Fitting a minibinder to adenosylcobinamide kinase

This site on bacterial adenosylcobinamide kinase poses a problem of mixed chemistry. Greasy side chains lie among acids and bases, so a binder must cover nonpolar surface without stranding charges away from water or a partner.

Target: MGKLIYLTGPVRSGKSRRAVELGREWGDGVVFVATWRPLAGDAEMAERVRRHRAERPADWRVLEAPHAVGDALAAMRPAPSGVVMDCLTLWLSDRMELSDDAIVADWEAELARFRASPWPMVIVGNEVGWSLVPEHPALRRFRDLAGTLGQRTAAAADEAWLYVAGCPVRLK

Starting binder, 69 residues in three helices: SAYEGIFLLLLYEEKGMPAKEVAEYFERLIEKAKKKIDEGSEKAKQDLKDLEYFYEAFKERYPEEIAAQ

All structures here are computed, and every effect on binding is a prediction drawn from them, not a measurement. Each trial modifies the best design so far and is compared with it. Substituted residues belong to the binder, and their contact partners to the target.

Q: What do Glu14→Ile, Glu24→Thr and Tyr53→Arg do?

A: They are predicted to be neutral and are not kept. In the first helix, Ile14 trades a hydrogen bond to Asn126 for packing against Val11, Thr89 and Asn126. Thr24 loses both attraction to Arg48 and repulsion from Glu44, while Arg53 preserves tyrosine's contacts. Gains and losses may cancel.

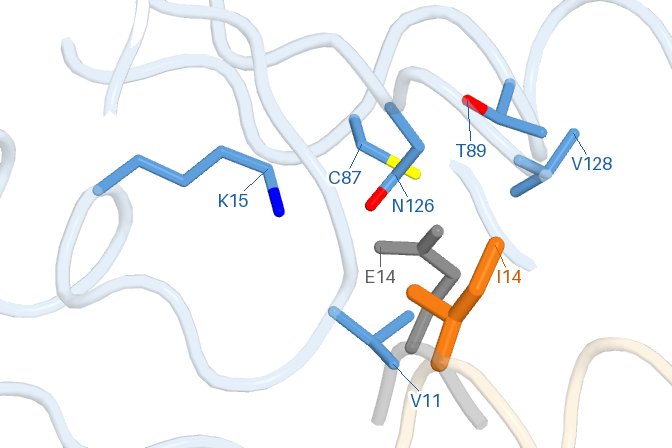
Glu14→Ile beside target Val11, Thr89 and Asn126, with the old side chain gray, the new one orange and target residues blue. Throughout, dashed lines are the polar contacts of just the one model drawn; the description keeps to bonds found in a majority of the models.

Q: How does the design respond to Glu4→Asp, Glu21→Asp and Tyr25→Ser?

A: Predicted affinity increases, and all three carry forward. The shorter acids form new salt bridges, Asp4 with Arg37 and Asp21 with Arg48. In the second helix, Ser25 gives up tyrosine's contacts with Leu39 and Val49 but hydrogen-bonds to Asp42. Better polar pairing plausibly outweighs the lost packing.

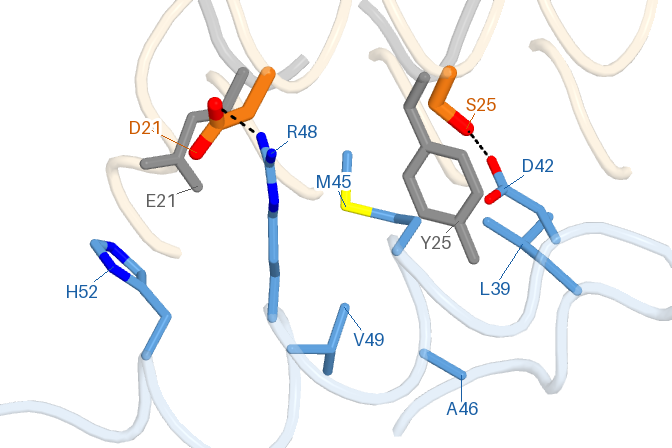
Tyr25→Ser and Glu21→Asp near target Asp42, Met45 and Arg48.

Q: What follows from Ser1→Thr, Phe7→Met and Leu10→Asn?

A: Predicted affinity is much lower. Met7 loses the ring's contacts with Arg37 and Leu90. Asn10 hydrogen-bonds to Ser93 but leaves Thr89 and Leu90, probably a poor exchange on a greasy patch. Thr1 makes little contact.

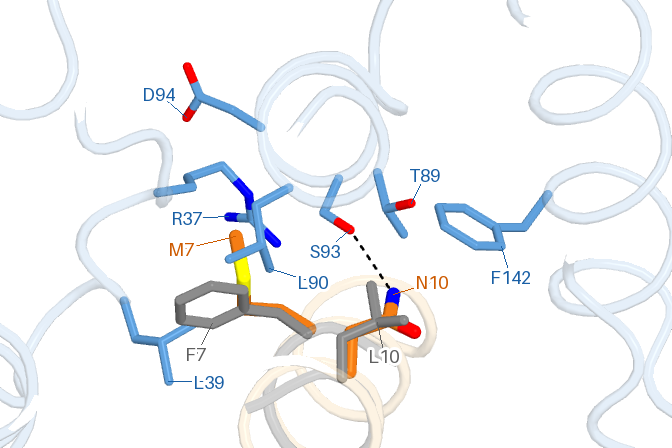
Phe7→Met and Leu10→Asn near target Leu90, Ser93 and Phe142.

Q: What about Asp4→Asn, Phe7→Tyr and Gly16→Gln?

A: The set is predicted to be harmful. Uncharged Asn4 loses the Arg37 salt bridge, and Tyr7 loses Trp36. New hydrogen bonds, from Tyr7 to the Arg37 backbone and from the Gln16 backbone to His52, apparently fail to compensate.

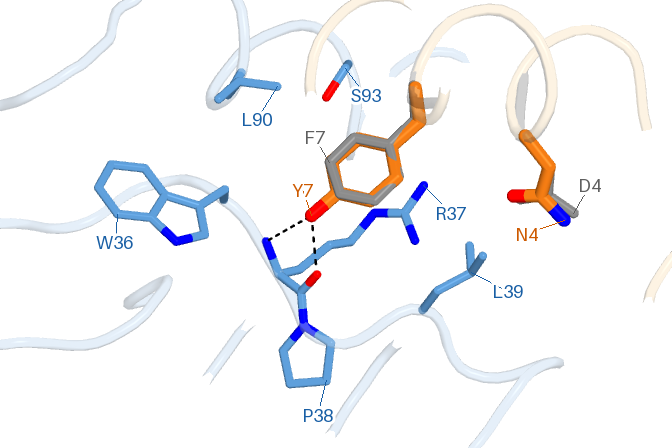
Phe7→Tyr and Asp4→Asn near target Trp36, Arg37 and Leu39.

Q: How do Glu14→Ile and Met17→Tyr fare?

A: They are predicted to stabilize the complex, and both are kept. Ile14 sacrifices a salt bridge to the target's Lys15 but adds Thr89 and Leu90 to its packing. In the following loop, Tyr17 retains methionine's partners, Met45, Val49 and His52. Fuller nonpolar coverage may explain this, although Ile14 also appears in the earlier neutral trial and cannot take sole credit.

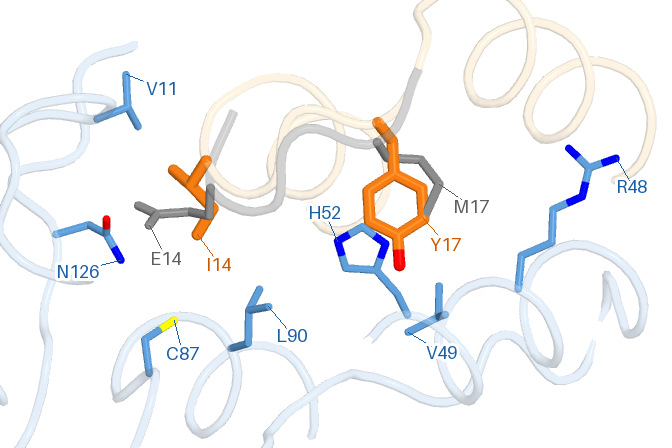
Glu14→Ile and Met17→Tyr near target Val11, Val49, His52 and Leu90.

Q: What happens with Phe7→Leu, Leu10→Phe and Arg28→Lys?

A: Predicted affinity decreases sharply. Leu7 no longer reaches Trp36, Val49 or Leu90, while Phe10 swaps Trp130 and Phe142 for Asn126 and Val128. Lys28 keeps both salt bridges, to Asp42 and Glu44, with less packing. Shape seems to matter as well as greasiness.

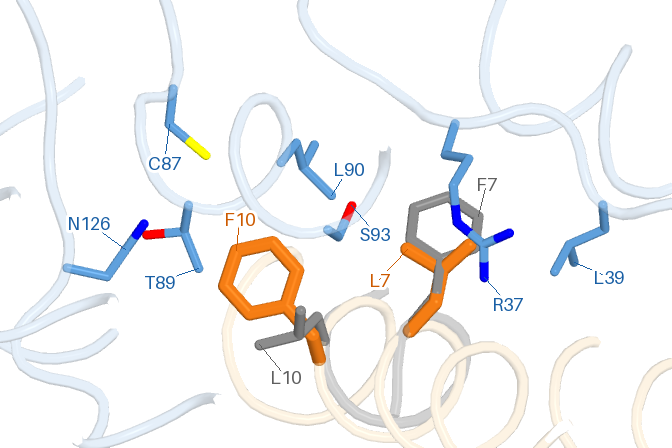
Leu10→Phe and Phe7→Leu near target Leu39, Leu90 and Asn126.

Q: Where do Leu8→Phe, Tyr17→Phe and Tyr53→Ala lead?

A: Predicted affinity is lower. Phe8 gains packing on Leu39, and Phe17 keeps tyrosine's partners while adding Arg48. In the third helix, Ala53 loses His136 and hydrogen bonds to the Pro134 and Glu135 backbone. That is the most visible loss, but not necessarily the cause.

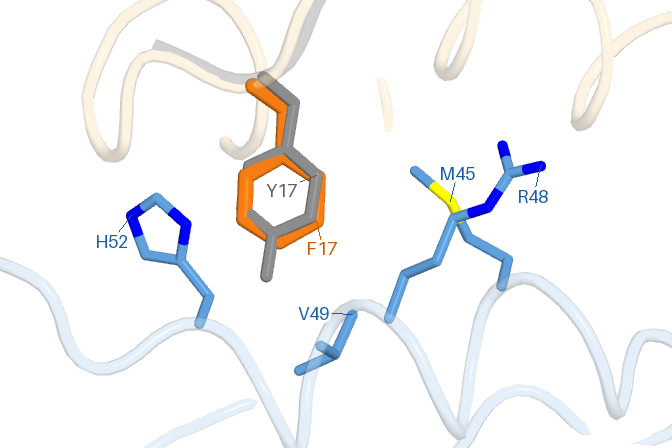
Tyr17→Phe near target Met45, Arg48, Val49 and His52.

Q: What is the effect of Leu9→Met, Leu11→Ser and Leu29→Tyr?

A: They are predicted to be deleterious. Met9 lets go of Trp130, and Ser11 leaves Met45 and Val49 to hydrogen-bond with Trp36. Tyr29 adds a hydrogen bond to Asp42, but the binder's Asp4 loses its salt bridge. The new bonds probably cannot repay these losses.

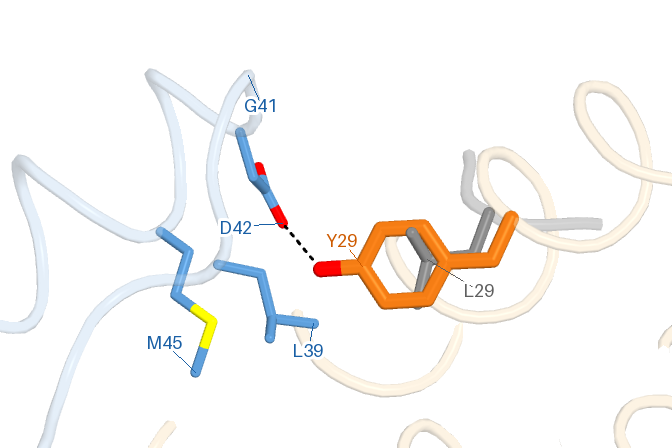
Leu29→Tyr near target Leu39, Gly41 and Asp42.

Q: What comes of Asp4→Tyr, Tyr17→Asp and Tyr53→Lys?

A: They are predicted to be strongly harmful, and the modeled placement is too uncertain to yield new contacts. Removing the acid that pairs with Arg37 could contribute, as could putting a charge beside Met45 and Val49.

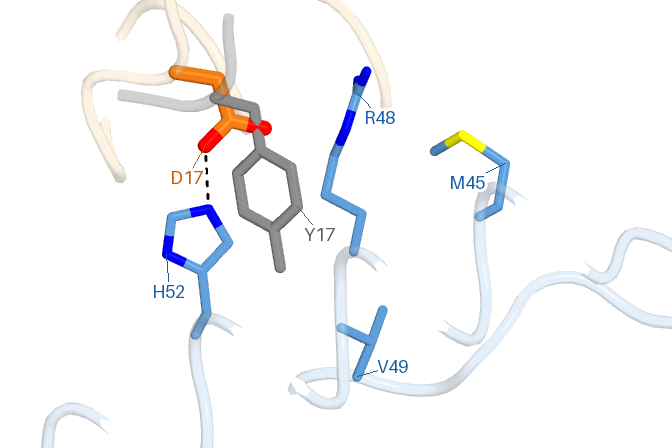
Tyr17→Asp with target Met45, Val49 and His52.

Q: How about Ala2→Thr, Asp4→Leu and Tyr53→Ser?

A: Predicted affinity decreases greatly. Thr2 has no stable partner, Leu4 keeps Leu39 but loses the Arg37 salt bridge, and Ser53 only brushes His136. The binder's Asp50 also loses its hydrogen bond to His136, suggesting that several polar anchors weaken together.

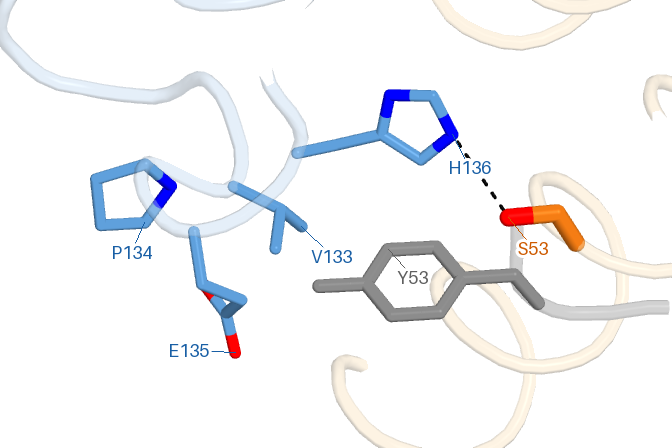
Tyr53→Ser near target Pro134, Glu135 and His136.

Q: What do Arg28→His and Lys32→Gln change?

A: They are predicted to destabilize the complex severely. Shorter and mostly uncharged, His28 loses the salt bridges to Asp42 and Glu44, while Gln32 scarcely reaches Gly41. The binder's Asp21 and Ser25 lose their polar links to Arg48 and Asp42, so the second helix's pairings seem interdependent.

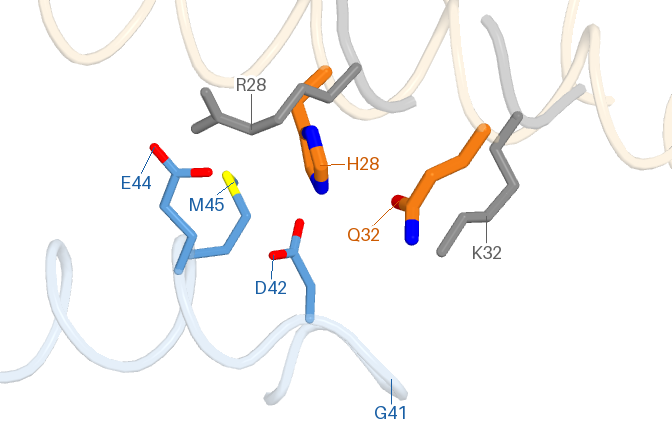
Arg28→His and Lys32→Gln near target Gly41, Asp42 and Glu44.

Q: What results from Leu9→Ile, Ile14→Pro and Lys15→Pro?

A: Predicted affinity is far lower. Ile9 loses Trp130, Pro14 loses nearly all of isoleucine's packing, and Pro15 gives up Leu90 and a salt bridge to Asp86. Proline lacks a backbone hydrogen-bond donor, so two in succession probably distort the helix end.

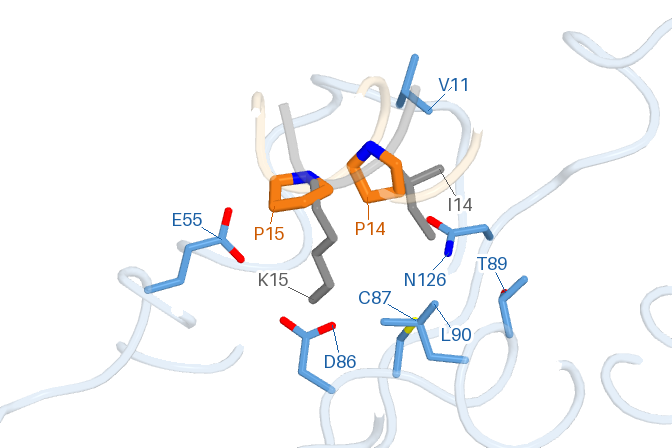
Ile14→Pro and Lys15→Pro near target Val11, Asp86 and Leu90.

Q: How does the complex take Tyr3→Phe, Leu11→Ala and Lys32→Gly?

A: The combination is predicted to be deleterious. Without a hydroxyl, Phe3 cannot hydrogen-bond to Arg141, and it leaves Ala138 too. Ala11 keeps Val49 but loses Met45, while Gly32 loses Gly41. Each trim could contribute.

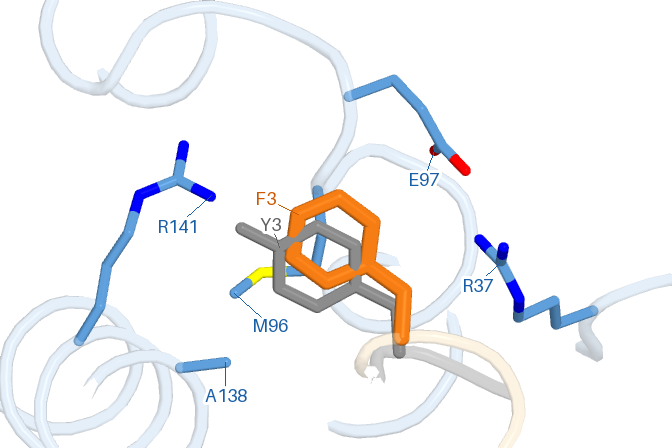
Tyr3→Phe near target Met96, Ala138 and Arg141.

Q: What happens with Asp50→Ser and Ala57→Leu?

A: Predicted affinity decreases. Ser50 loses the hydrogen bond to His136, and Leu57, though larger, loses alanine's contact with Val133. Extra bulk may not fit against this target loop.

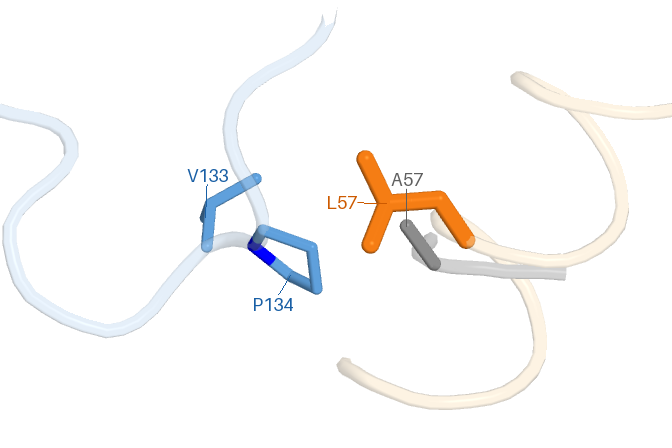
Ala57→Leu near target Val133 and Pro134.

Q: What follows from Ser1→Gly, Tyr3→Arg and Phe54→Tyr?

A: They are predicted to be highly deleterious, and no reliable binding arrangement emerges. Arg3 would put a positive charge where tyrosine meets Arg141, and Tyr54 would add a hydroxyl near Leu139, but these explanations are speculative.

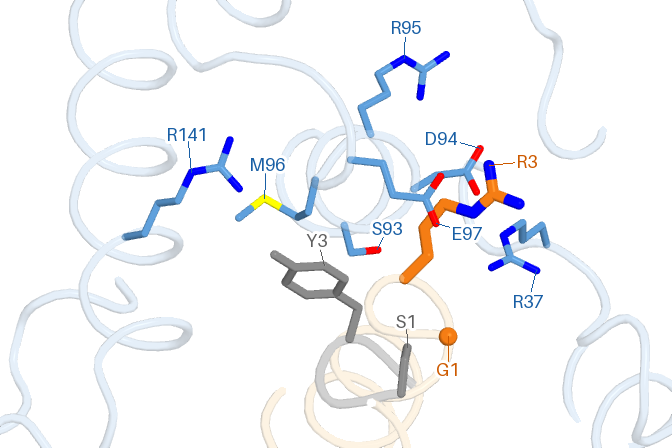
Tyr3→Arg and Ser1→Gly with target Arg37, Met96 and Arg141.

Q: How do Glu24→Asp, Tyr53→Glu and Arg61→Glu fare?

A: They are predicted to be beneficial, and all carry forward. Asp24, like its predecessor, has no steady partner. Glu53 gives up tyrosine's packing and backbone hydrogen bonds, and Glu61 leaves Leu132. The binder's Phe54 and Ala57 now meet Pro134, but the contacts do not clearly explain the gain. Tyr53 evidently is not indispensable.

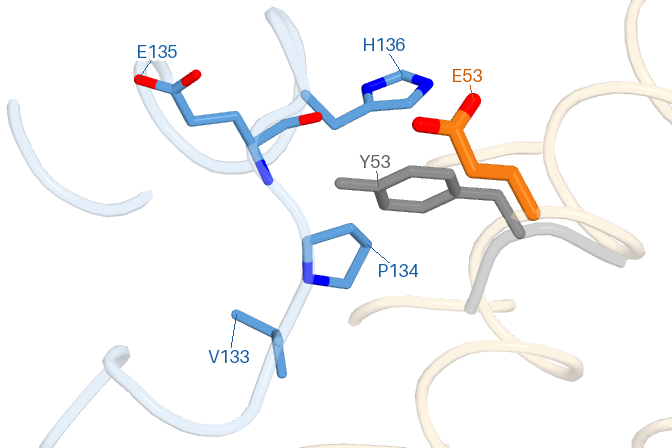
Tyr53→Glu near target Pro134, Glu135 and His136.

Q: What do Phe7→Lys, Leu9→Ile and Tyr17→Phe do?

A: Predicted affinity is much lower. Lys7 gains an Asp94 salt bridge and a hydrogen bond to the Arg37 backbone but abandons Val49 and Leu90, and the binder's Asp4 loses its salt bridge. Ile9 and Phe17 add contacts with Trp130 and His52 respectively, so replacing the ring at position 7 seems the likelier cause.

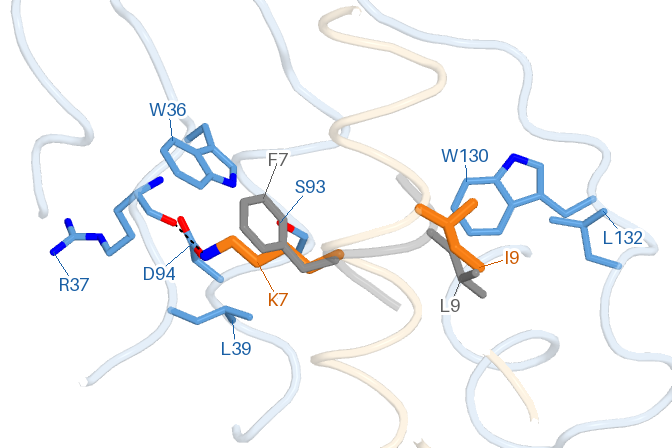
Phe7→Lys and Leu9→Ile near target Trp36, Asp94 and Trp130.

The best design overall carries Glu4→Asp, Glu14→Ile, Met17→Tyr, Glu21→Asp, Glu24→Asp, Tyr25→Ser, Tyr53→Glu and Arg61→Glu. Its predicted affinity is far higher than the starting binder's, and its interface is modeled with confidence.

Final binder: SAYDGIFLLLLYEIKGYPAKDVADSFERLIEKAKKKIDEGSEKAKQDLKDLEEFYEAFKEEYPEEIAAQ

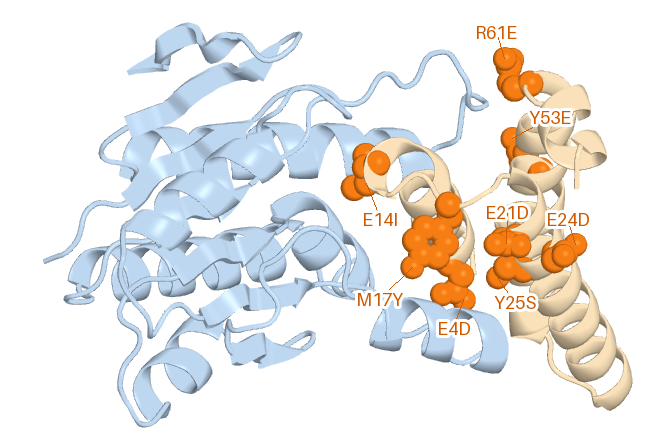
The final complex, target pale blue and binder pale orange, with side chains that differ from the start as orange spheres.

Because substitutions come in groups, lessons about single positions remain inferences. The predictions favor a nonpolar face on the binder's first helix: Ile6, Phe7, Leu10, Leu11 and Ile14 cover target residues including Trp36, Leu39, Val49, Leu90 and Phe142. The ring of binder Tyr17 extends that face over Met45 and Val49.

Around it, they favor matched polar groups. Short acids at binder positions 4 and 21 pair with Arg37 and Arg48, Arg28 bridges Asp42 and Glu44, and Tyr3, Ser25 and Asp50 hydrogen-bond to Arg141, Asp42 and His136 respectively. Binder Phe54 and a small Ala57 rest on Pro134, while position 53 accepts glutamate.

The predictions disfavor sets that replace binder Phe7, make positions 10, 11 or 17 small and polar, remove the charge at 4 or 28, or put prolines in the first helix.